Substitutions in a minibinder against an NADP-dependent oxidoreductase

The target is an NADP-dependent oxidoreductase from Microbacteriaceae, possibly a single domain of it. Its binding site consists mostly of loops, with some helical residues, and mixes hydrophobic side chains, charged groups and exposed backbone.

Target sequence: MSKAVGYSEYGGPEVLEVIEVPEPHAGDGEVRVAVRAAGLNPFDFKVRRGGYIPNHQLPSLQGAEFAGVIDEVGAGVTGWSVGDEVLGWIGRGAQAEYVVVPASQIAAKPAGLDWAVAAGIGLVANTARRSVDSLELGPDDTVLVTAAAGGVGIVTVQFAKATGATVVGTASEANHEFLRGLGVIPVAYGDIPGGTSELERLRAAVPGDYTAALDTIGGNAIRIALALGIPPERINTVADRGAIDELGVNGVGGGKKTSAELAEFARQAADGELVIPIRGTYQLSDVVAAFEDAETGHGLGKVVLLVP

Starting 70-residue minibinder: SELEEFLDDVEDALRDFKKEFPENRDFFDDGLDYVDYLRERAENGESSEEELMEAAKKMLDEHKFEFGEY

In silico complex, binder last:
């Protein structure tokens, strides 16, 4: 028997439990990973709350990304050995003591990369990569990144900066100095009663026109991008499917993951080329508190579960 | 019928997603079960064809957004 995070009813973080499950074992073409850390993502709680994936079956396990140590290697697997340090992705079940995955869904963890960073980087970097690439940015672009301090947002600004574009990111004031350190022009979101509007501050932040937006939060943020004069075909959202139909913006963010890309993201993190702030680490047994933190929608970067 | 053809198309799309994104097969299987549920509602006269097509379209669009590449 081993421990895993699961839930038997839809709801808030309070429905999460650490449950006992039969210990999984690697089959043909698979490895088993003794998990050291597992990432938290909005997909986790969107599904848990109900109504996001119709007919999602209960009880359910949780977690789409992990880092850990291989402790079983299934038949037909080449290139991996027991003891190898890896990071990877899966549909669900990563928030557990063990996860079994196809050998094609892991990459080597660079020596010295922190476990929490390795476990938290894969999904946000993949999403940010697809989003940034979708707009084919370059040095002549001025790009708005919404919710720029969040998990996806913080990677999005770094990938956008790498294109040579001027990057403006909306975030709470507490995170502005961090964003400036990445070369991003920070702007506080939200209208200030009796003061300036978000739109006014965004217009004042740069001398010219905005040419693109990379939305990570949805809602009014997309309408602000439109009000800045950005054409809908130059706006991409990873957070607001409804805006695609309603406003004609792009929705590129998902797609096929590869172990080669995951390895490159891990290398960038290990070398300091990509910074993934970890704002909180929680033991597996504290998963309710971890999701209460993650679901606030505030704070810099990622929350991660640690597994002893 | 138009509904039957649309539900067949949604089912085919979900099966293609299972092949392309096997790590998420459980969510696509949930979607296939949902298509069967919508067929049952149609057979029983429990919802209009318009409502059933909208529900199936909404699910397919959500899967494309969350998992697909477009």
């Amino acid at each position: 028997m081993s421990k895993a995070v699961g839930y038997s009813e839809y709801g808030g973080p309070e429905v999460l439990e650490v449950i006992e499950v039969p210990e999984p074992h690697a089959g043909d073409g698979e490895v088993r990973v003794a998990v050291r850390a597992a990432g938290l993502n909005p997909f986790d709680f969107k599904v848990r709350r109900g109504g996001y994936i119709p007919n999602h079956q209960l009880p359910s396990l949780q977690g789409a990304e992990f880092a850990g140590v291989i402790d079983e290697v299934g038949a037909g697997v080449t290139g991996w050995s027991v003891g190898d340090e890896v990071l990877g992705w899966i549909g669900r079940g990563a928030q557990a003591e063990y996860v079994v995955v196809p050998a094609s869904q892991i990459a080597a963890k660079p020596a010295g990369l922190d476990w929490a960073v390795a476990a938290g980087i894969g999904l946000v970097a993949n999403t940010a990569r697809r989003s940034v690439d979708s707009l084919e940015l370059g040095p002549d672009d001025t790009v708005l990144v919404t919710a720029a301090a969040g998990g996806v947002g913080i990677v999005t600004v770094q990938f956008a900066k790498a294109t040579g574009a001027t990057v403006v990111g909306t975030a709470s004031e507490a995170n502005h100095e961090f964003l400036r350190g990445l070369g991003v022009i920070p702007v506080a979101y939200g209208d200030i009663p009796g003061g300036t509007s978000e739109l006014e501050r965004l217009r004042a932040a740069v001398p010219g026109d905005y040419t693109a937006a990379l939305d990570t939060i949805g809602g009014n943020a997309i309408r602000i991008a439109l009000a800045l004069g950005i054409p809908p075909e130059r706006i991409n959202t990873v957070a607001d499917r409804g805006a695609i139909d309603e406003l004609g913006v792009n929705g590129v963010g998902g797609g096929k993951k590869t172990s080669a890309e995951l390895a490159e993201f891990a290398r960038q993190a290990a070398d300091g080329e990509l910074v993934i702030p970890i704002r909180g680490t929680y033991q597996l047994s504290d998963v309710v508190a971890a999701f209460e933190d993650a679901e606030t929608g505030h704070g810099l970067g990622k929350v991660v579960l640690l597994v002893p | 019928s138009e509904l039957e053809e649309f539900l067949d198309d949604v089912e085919d799309a979900l099966r293609d997603f299972k092949k392309e994104f096997p790590e998420n097969r459980d969510f696509f299987d949930d979607g296939l079960d949902y298509v069967d549920y919508l067929r049952e509602r149609a057979e029983n006269g429990e919802s209009s064809e318009e409502e059933l097509m909208e529900a199936a379209k909404k699910m397919l669009d959500e899967h494309k957004f969350e998992f697909g590449e477009y």

All structures and effects on binding here are computed, reflecting a prediction model's assessment of the interface rather than any measurement. Each trial modifies the current lead, initially the starting design.

Trial 1, Phe21Glu, is expected to reduce affinity. In the loop after the binder's first helix, Phe21 rests against target Gly255 and Lys256. The variant has no reliable pose. Glutamate could in principle pair with the lysine, but apparently does not replace the ring's broad packing surface.

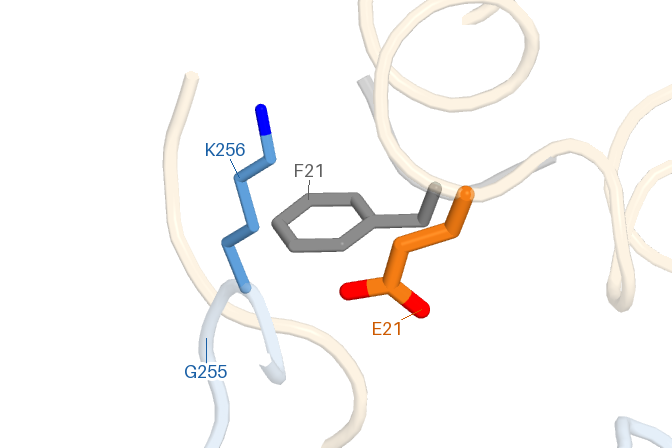
Phe21Glu beside target Gly255 and Lys256, with the old side chain gray, the new one orange and target residues blue. Only one of the repeated predictions is pictured each time, with dashes for its possible hydrogen bonds; a bond that most other predictions lack is treated as absent in the text.

Trial 2 introduces Glu23Ser, and predicted affinity falls. In the same binder loop, Glu23 packs against and hydrogen-bonds to target Trp89, while its backbone bonds to that of target Gly91. The variant cannot be placed with confidence; serine is probably too short to keep the tryptophan contact.

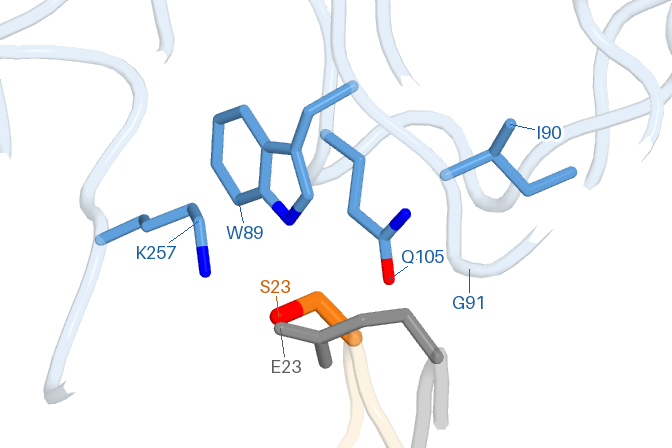
Glu23Ser with target Trp89, Ile90, Gly91, Gln105 and Lys257.

In trial 3, Asp30Thr is expected to reduce affinity sharply. From the binder's second helix, Asp30 lies against target Asn55 and His56, hydrogen-bonding to His56 and the Gln57 backbone. No dependable complex emerges with threonine, whose branched, neutral side chain may suit this polar loop less well than a carboxylate.

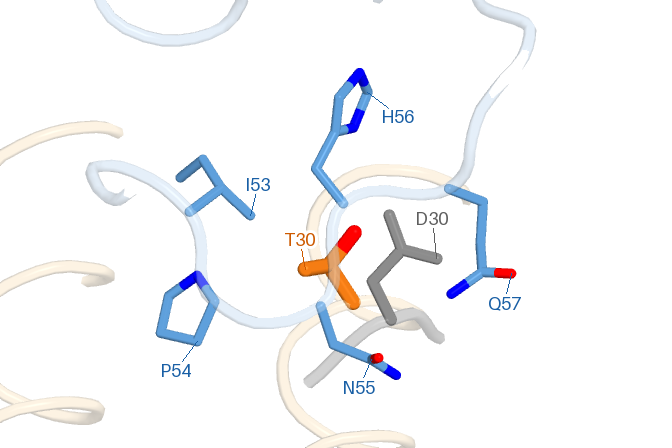
Asp30Thr, overlaid on the earlier pose, with target Ile53 through Gln57.

Trial 4, Tyr70Lys, lowers predicted affinity. The binder's last residue only grazes target Gly251, yet with lysine there the binding mode becomes uncertain. So faint a contact does not explain the loss.

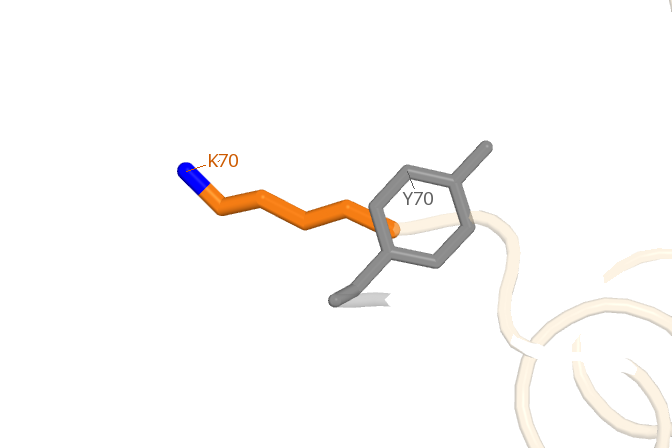
Tyr70Lys, with no target residue near enough to draw.

Trial 5 combines Phe21Leu/Tyr34Glu/Glu69Asp, and a large loss of affinity is expected. Binder Phe21 normally meets target Gly255 and Lys256, Tyr34 in the second helix covers target Pro54 and Asn55, and Glu69 in the tail brushes target Gly255. The variant's placement is unresolved. Removing both aromatic surfaces is a plausible cause, though the individual effects cannot be separated.

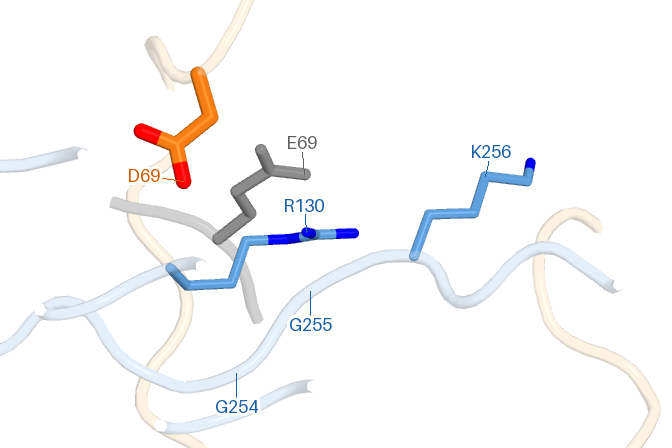
Glu69Asp, overlaid on the earlier pose, with target Arg130, Gly254, Gly255 and Lys256.

Trial 6, Glu23Asn/Asp30Glu/Glu66Leu, is expected to reduce affinity greatly. Each original residue forms hydrogen bonds: Glu23 with target Trp89, Asp30 with target His56 and Gln57, and Glu66, in the third helix, with target Tyr52. No trustworthy pose shows the new contacts. Changing the reach of two side chains and removing the polarity of the third may together disrupt these bonds.

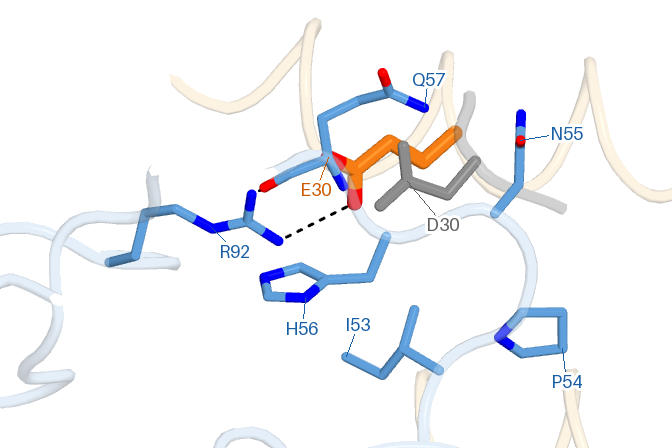
Asp30Glu with target Ile53 through Gln57 and Arg92.

With Lys57Leu/Glu62Leu/Glu66Lys in trial 7, computed affinity drops steeply. All three sit in the binder's third helix, where Lys57 has no consistent partner, Glu62 leans on target Arg241, and Glu66 meets target Phe43 and Tyr52. The variant finds no convincing fit. Losing both acids, one replaced by a positive charge, may be unfavorable near target Lys46 and Arg241.

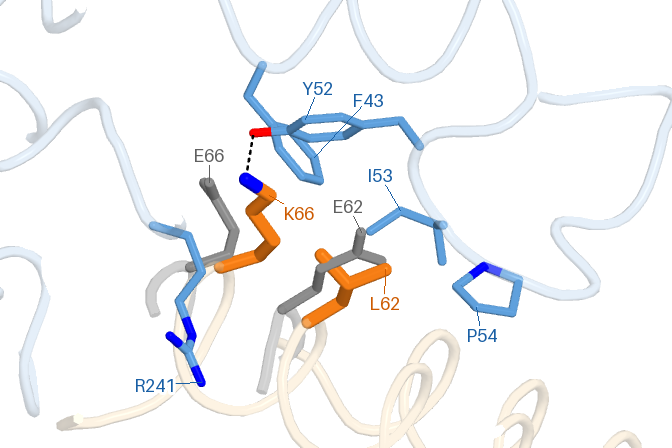
Glu66Lys and Glu62Leu with target Phe43, Tyr52, Ile53, Pro54 and Arg241.

Trial 8, Tyr70Ile, is expected to enhance affinity. The terminal tyrosine's marginal contact with target Gly251 gives way to an isoleucine with no lasting contact, and binder Gly68 loses its backbone hydrogen bond to target Gly255. These contacts do not explain the gain. Since lysine fares worse here, simply removing tyrosine seems insufficient. Tyr70Ile is carried forward in the current lead.

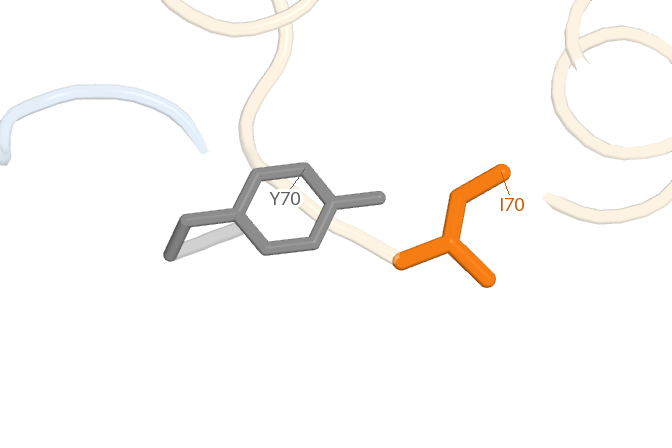
Tyr70Ile, with the old binder overlaid on the new pose and no target residue near enough to draw.

Trial 9 makes Phe27Val/Phe65Tyr/Glu66Phe, which is expected to reduce affinity substantially. In the binder's second helix, Phe27 touches target Phe43, Ile53, His56, Gly91 and Arg92. In the third, Phe65 nestles against target Val238 through Arg241, Ile244 and Gly251. The variant has no clear pose. Valine may leave a gap, tyrosine may bury a hydroxyl, and phenylalanine at binder position 66 cannot keep a side-chain hydrogen bond to target Tyr52.

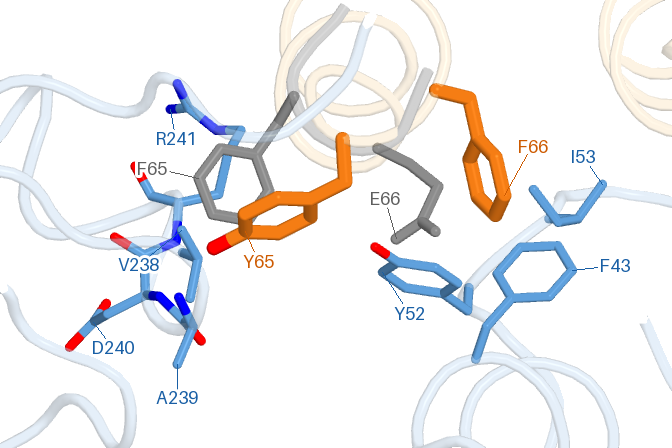
Phe65Tyr and Glu66Phe, overlaid on the earlier pose, with target Phe43, Tyr52, Ile53 and Val238 through Arg241.

Trial 10, Asn24Tyr, brings a large predicted loss of affinity. This binder loop residue only skims target Gly91, and the variant cannot be positioned reliably, so the contacts offer little explanation. A bulky ring might crowd the interface or distort the turn holding binder Glu23.

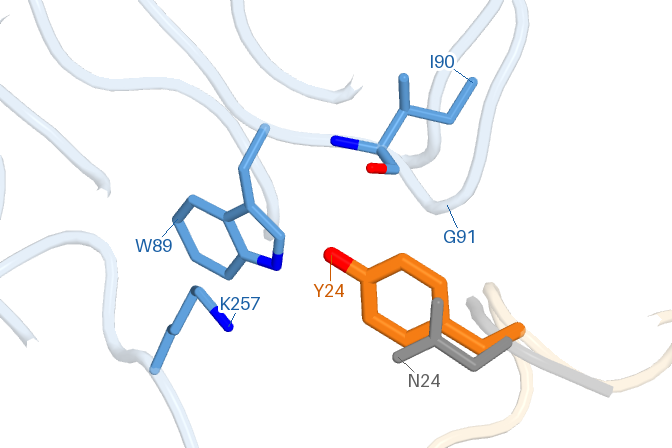
Asn24Tyr, overlaid on the earlier pose, with target Trp89, Ile90, Gly91 and Lys257.

In trial 11, Phe27Leu is expected to reduce affinity markedly. The binder's ring spans from target Phe43 and Ile53 across to Gly91 and Arg92; with leucine, the arrangement of the complex is in doubt. Leucine remains hydrophobic but may cover too little of this surface when the rest of the current lead is unchanged.

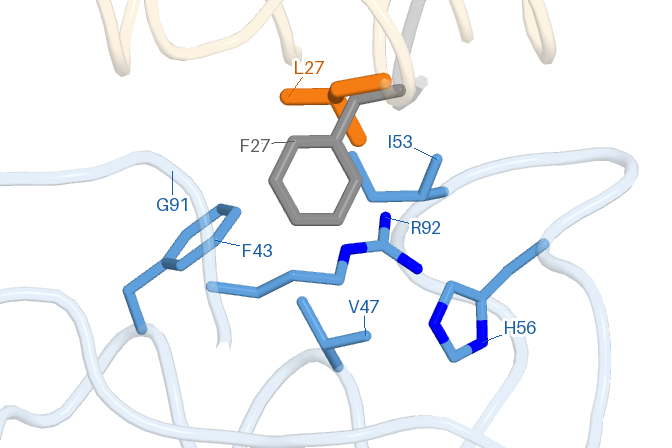
Phe27Leu with target Phe43, Val47, Ile53, His56, Gly91 and Arg92.

Trial 12 applies Phe21Tyr/Phe65Ala/Glu66Thr, and modelled binding is much weaker. The original residues engage target Gly255 and Lys256, the patch around target Ile244, and target Phe43 and Tyr52, respectively. The new contacts are undetermined. Alanine probably leaves the patch largely bare, and threonine may fall short of target Tyr52, while the added hydroxyl at binder position 21 cannot be judged separately.

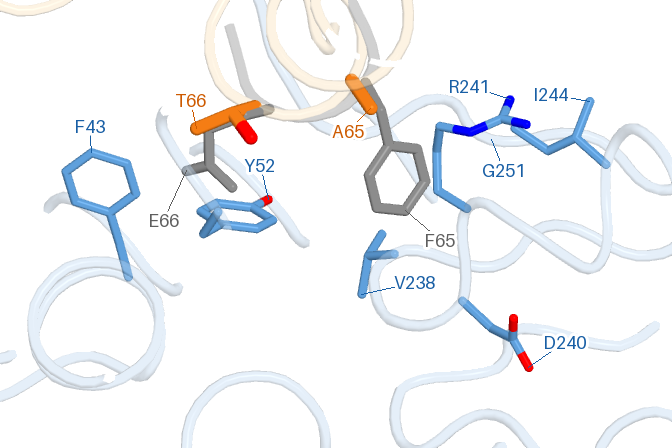
Phe65Ala and Glu66Thr, overlaid on the earlier pose, with target Phe43, Tyr52, Val238, Arg241 and Ile244.

Trial 13, Phe27Leu/Phe65Leu/Gly68Tyr, is expected to reduce affinity severely. Both extensively packed binder rings shrink, while a tail glycine that lightly touches target Gly254 and Gly255 becomes bulky. No credible pose results. Phe27Leu alone already causes a large predicted loss, so the cost of the other substitutions is unclear.

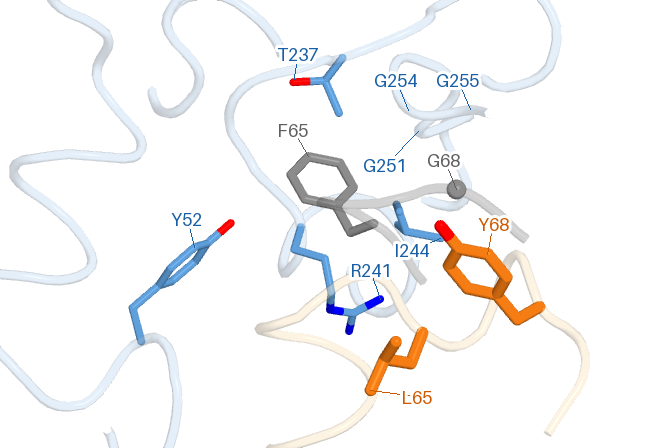
Phe65Leu and Gly68Tyr, overlaid on the earlier pose, with target Tyr52, Thr237, Arg241, Ile244, Gly251, Gly254 and Gly255.

Trial 14, Glu20Asp/Phe27Leu/Glu62Asn, is expected to enhance affinity greatly. In the binder's first helix, Glu20 has a backbone hydrogen bond to target Lys256, whereas Asp20 hardly reaches that residue. Binder Leu27 keeps only target Phe43 and Ile53 from the ring's partners. Binder position 62 trades contact with target Arg241 for packing against target Tyr52 and a hydrogen bond to its backbone. Elsewhere, binder Glu23 gains packing against target Gly91, and binder His63 settles against target Ile53, as in the starting design. Binder Asp30 lets go of target His56 and gains a backbone hydrogen bond to target Asn55.

Asparagine's amide can both donate and accept hydrogen bonds, which suits exposed backbone. It may help seat the binder so that leucine is sufficient at position 27, but neither Glu62Asn nor Glu20Asp is tested alone, so the gain belongs to the combination. All three substitutions join the current lead.

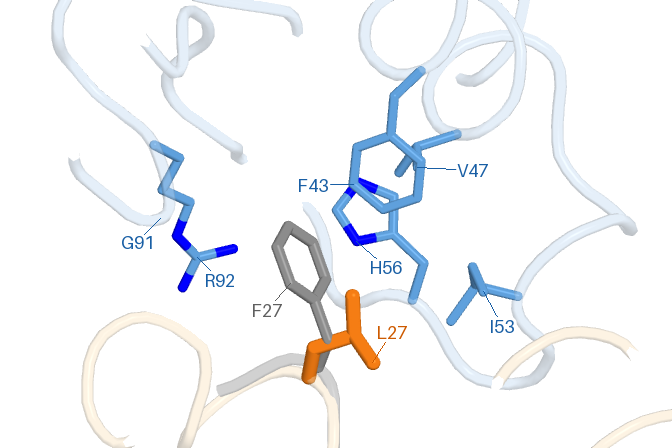
Phe27Leu among target Phe43, Val47, Ile53, His56, Gly91 and Arg92.

The best design overall carries Glu20Asp/Phe27Leu/Glu62Asn/Tyr70Ile. Its interface is modelled with confidence, and its predicted affinity is far above that of the starting design.

Final sequence: SELEEFLDDVEDALRDFKKDFPENRDLFDDGLDYVDYLRERAENGESSEEELMEAAKKMLDNHKFEFGEI

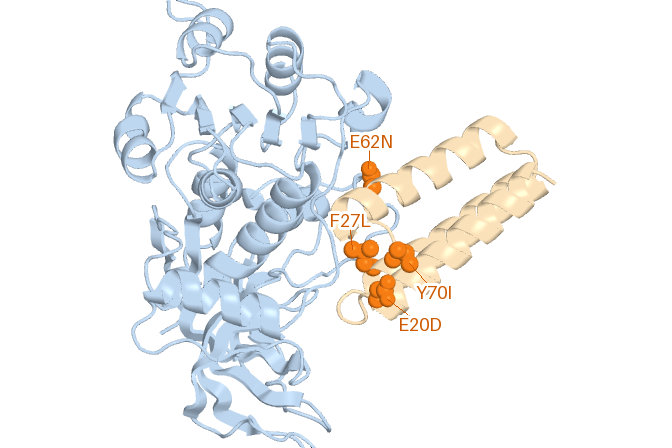
The final complex, with the target pale blue, the binder pale orange and side chains that differ from the start as orange spheres.

Against this target, the predictions favor hydrophobic anchors surrounded by polar groups of suitable length. Binder Phe65 covers target Thr237 through Arg241 and Ile244, Phe21 lies on target Gly255 and Lys256, and Tyr34 and Met59 meet target Pro54. Binder Phe67 packs against target Phe43 and pairs its backbone with target Gly255. Binder position 27 calls for a sizeable hydrophobe against target Phe43 and Ile53, with leucine favored only alongside Asp20 and Asn62.

The preferred polar contacts run from binder Glu23 to target Trp89, from Asp30 to target Asn55 and Gln57, and from Asn62 and Glu66 to target Tyr52. Binder Asp26, Asp61 and Glu66 form salt bridges with target Arg92, Arg241 and Lys46, respectively. Isoleucine is preferred at the binder's end, for unclear reasons. The predictions disfavor glutamate at binder position 21, serine at 23, tyrosine at 24, threonine at 30 and lysine at 70, along with every tested combination that replaces Phe65 or Glu66.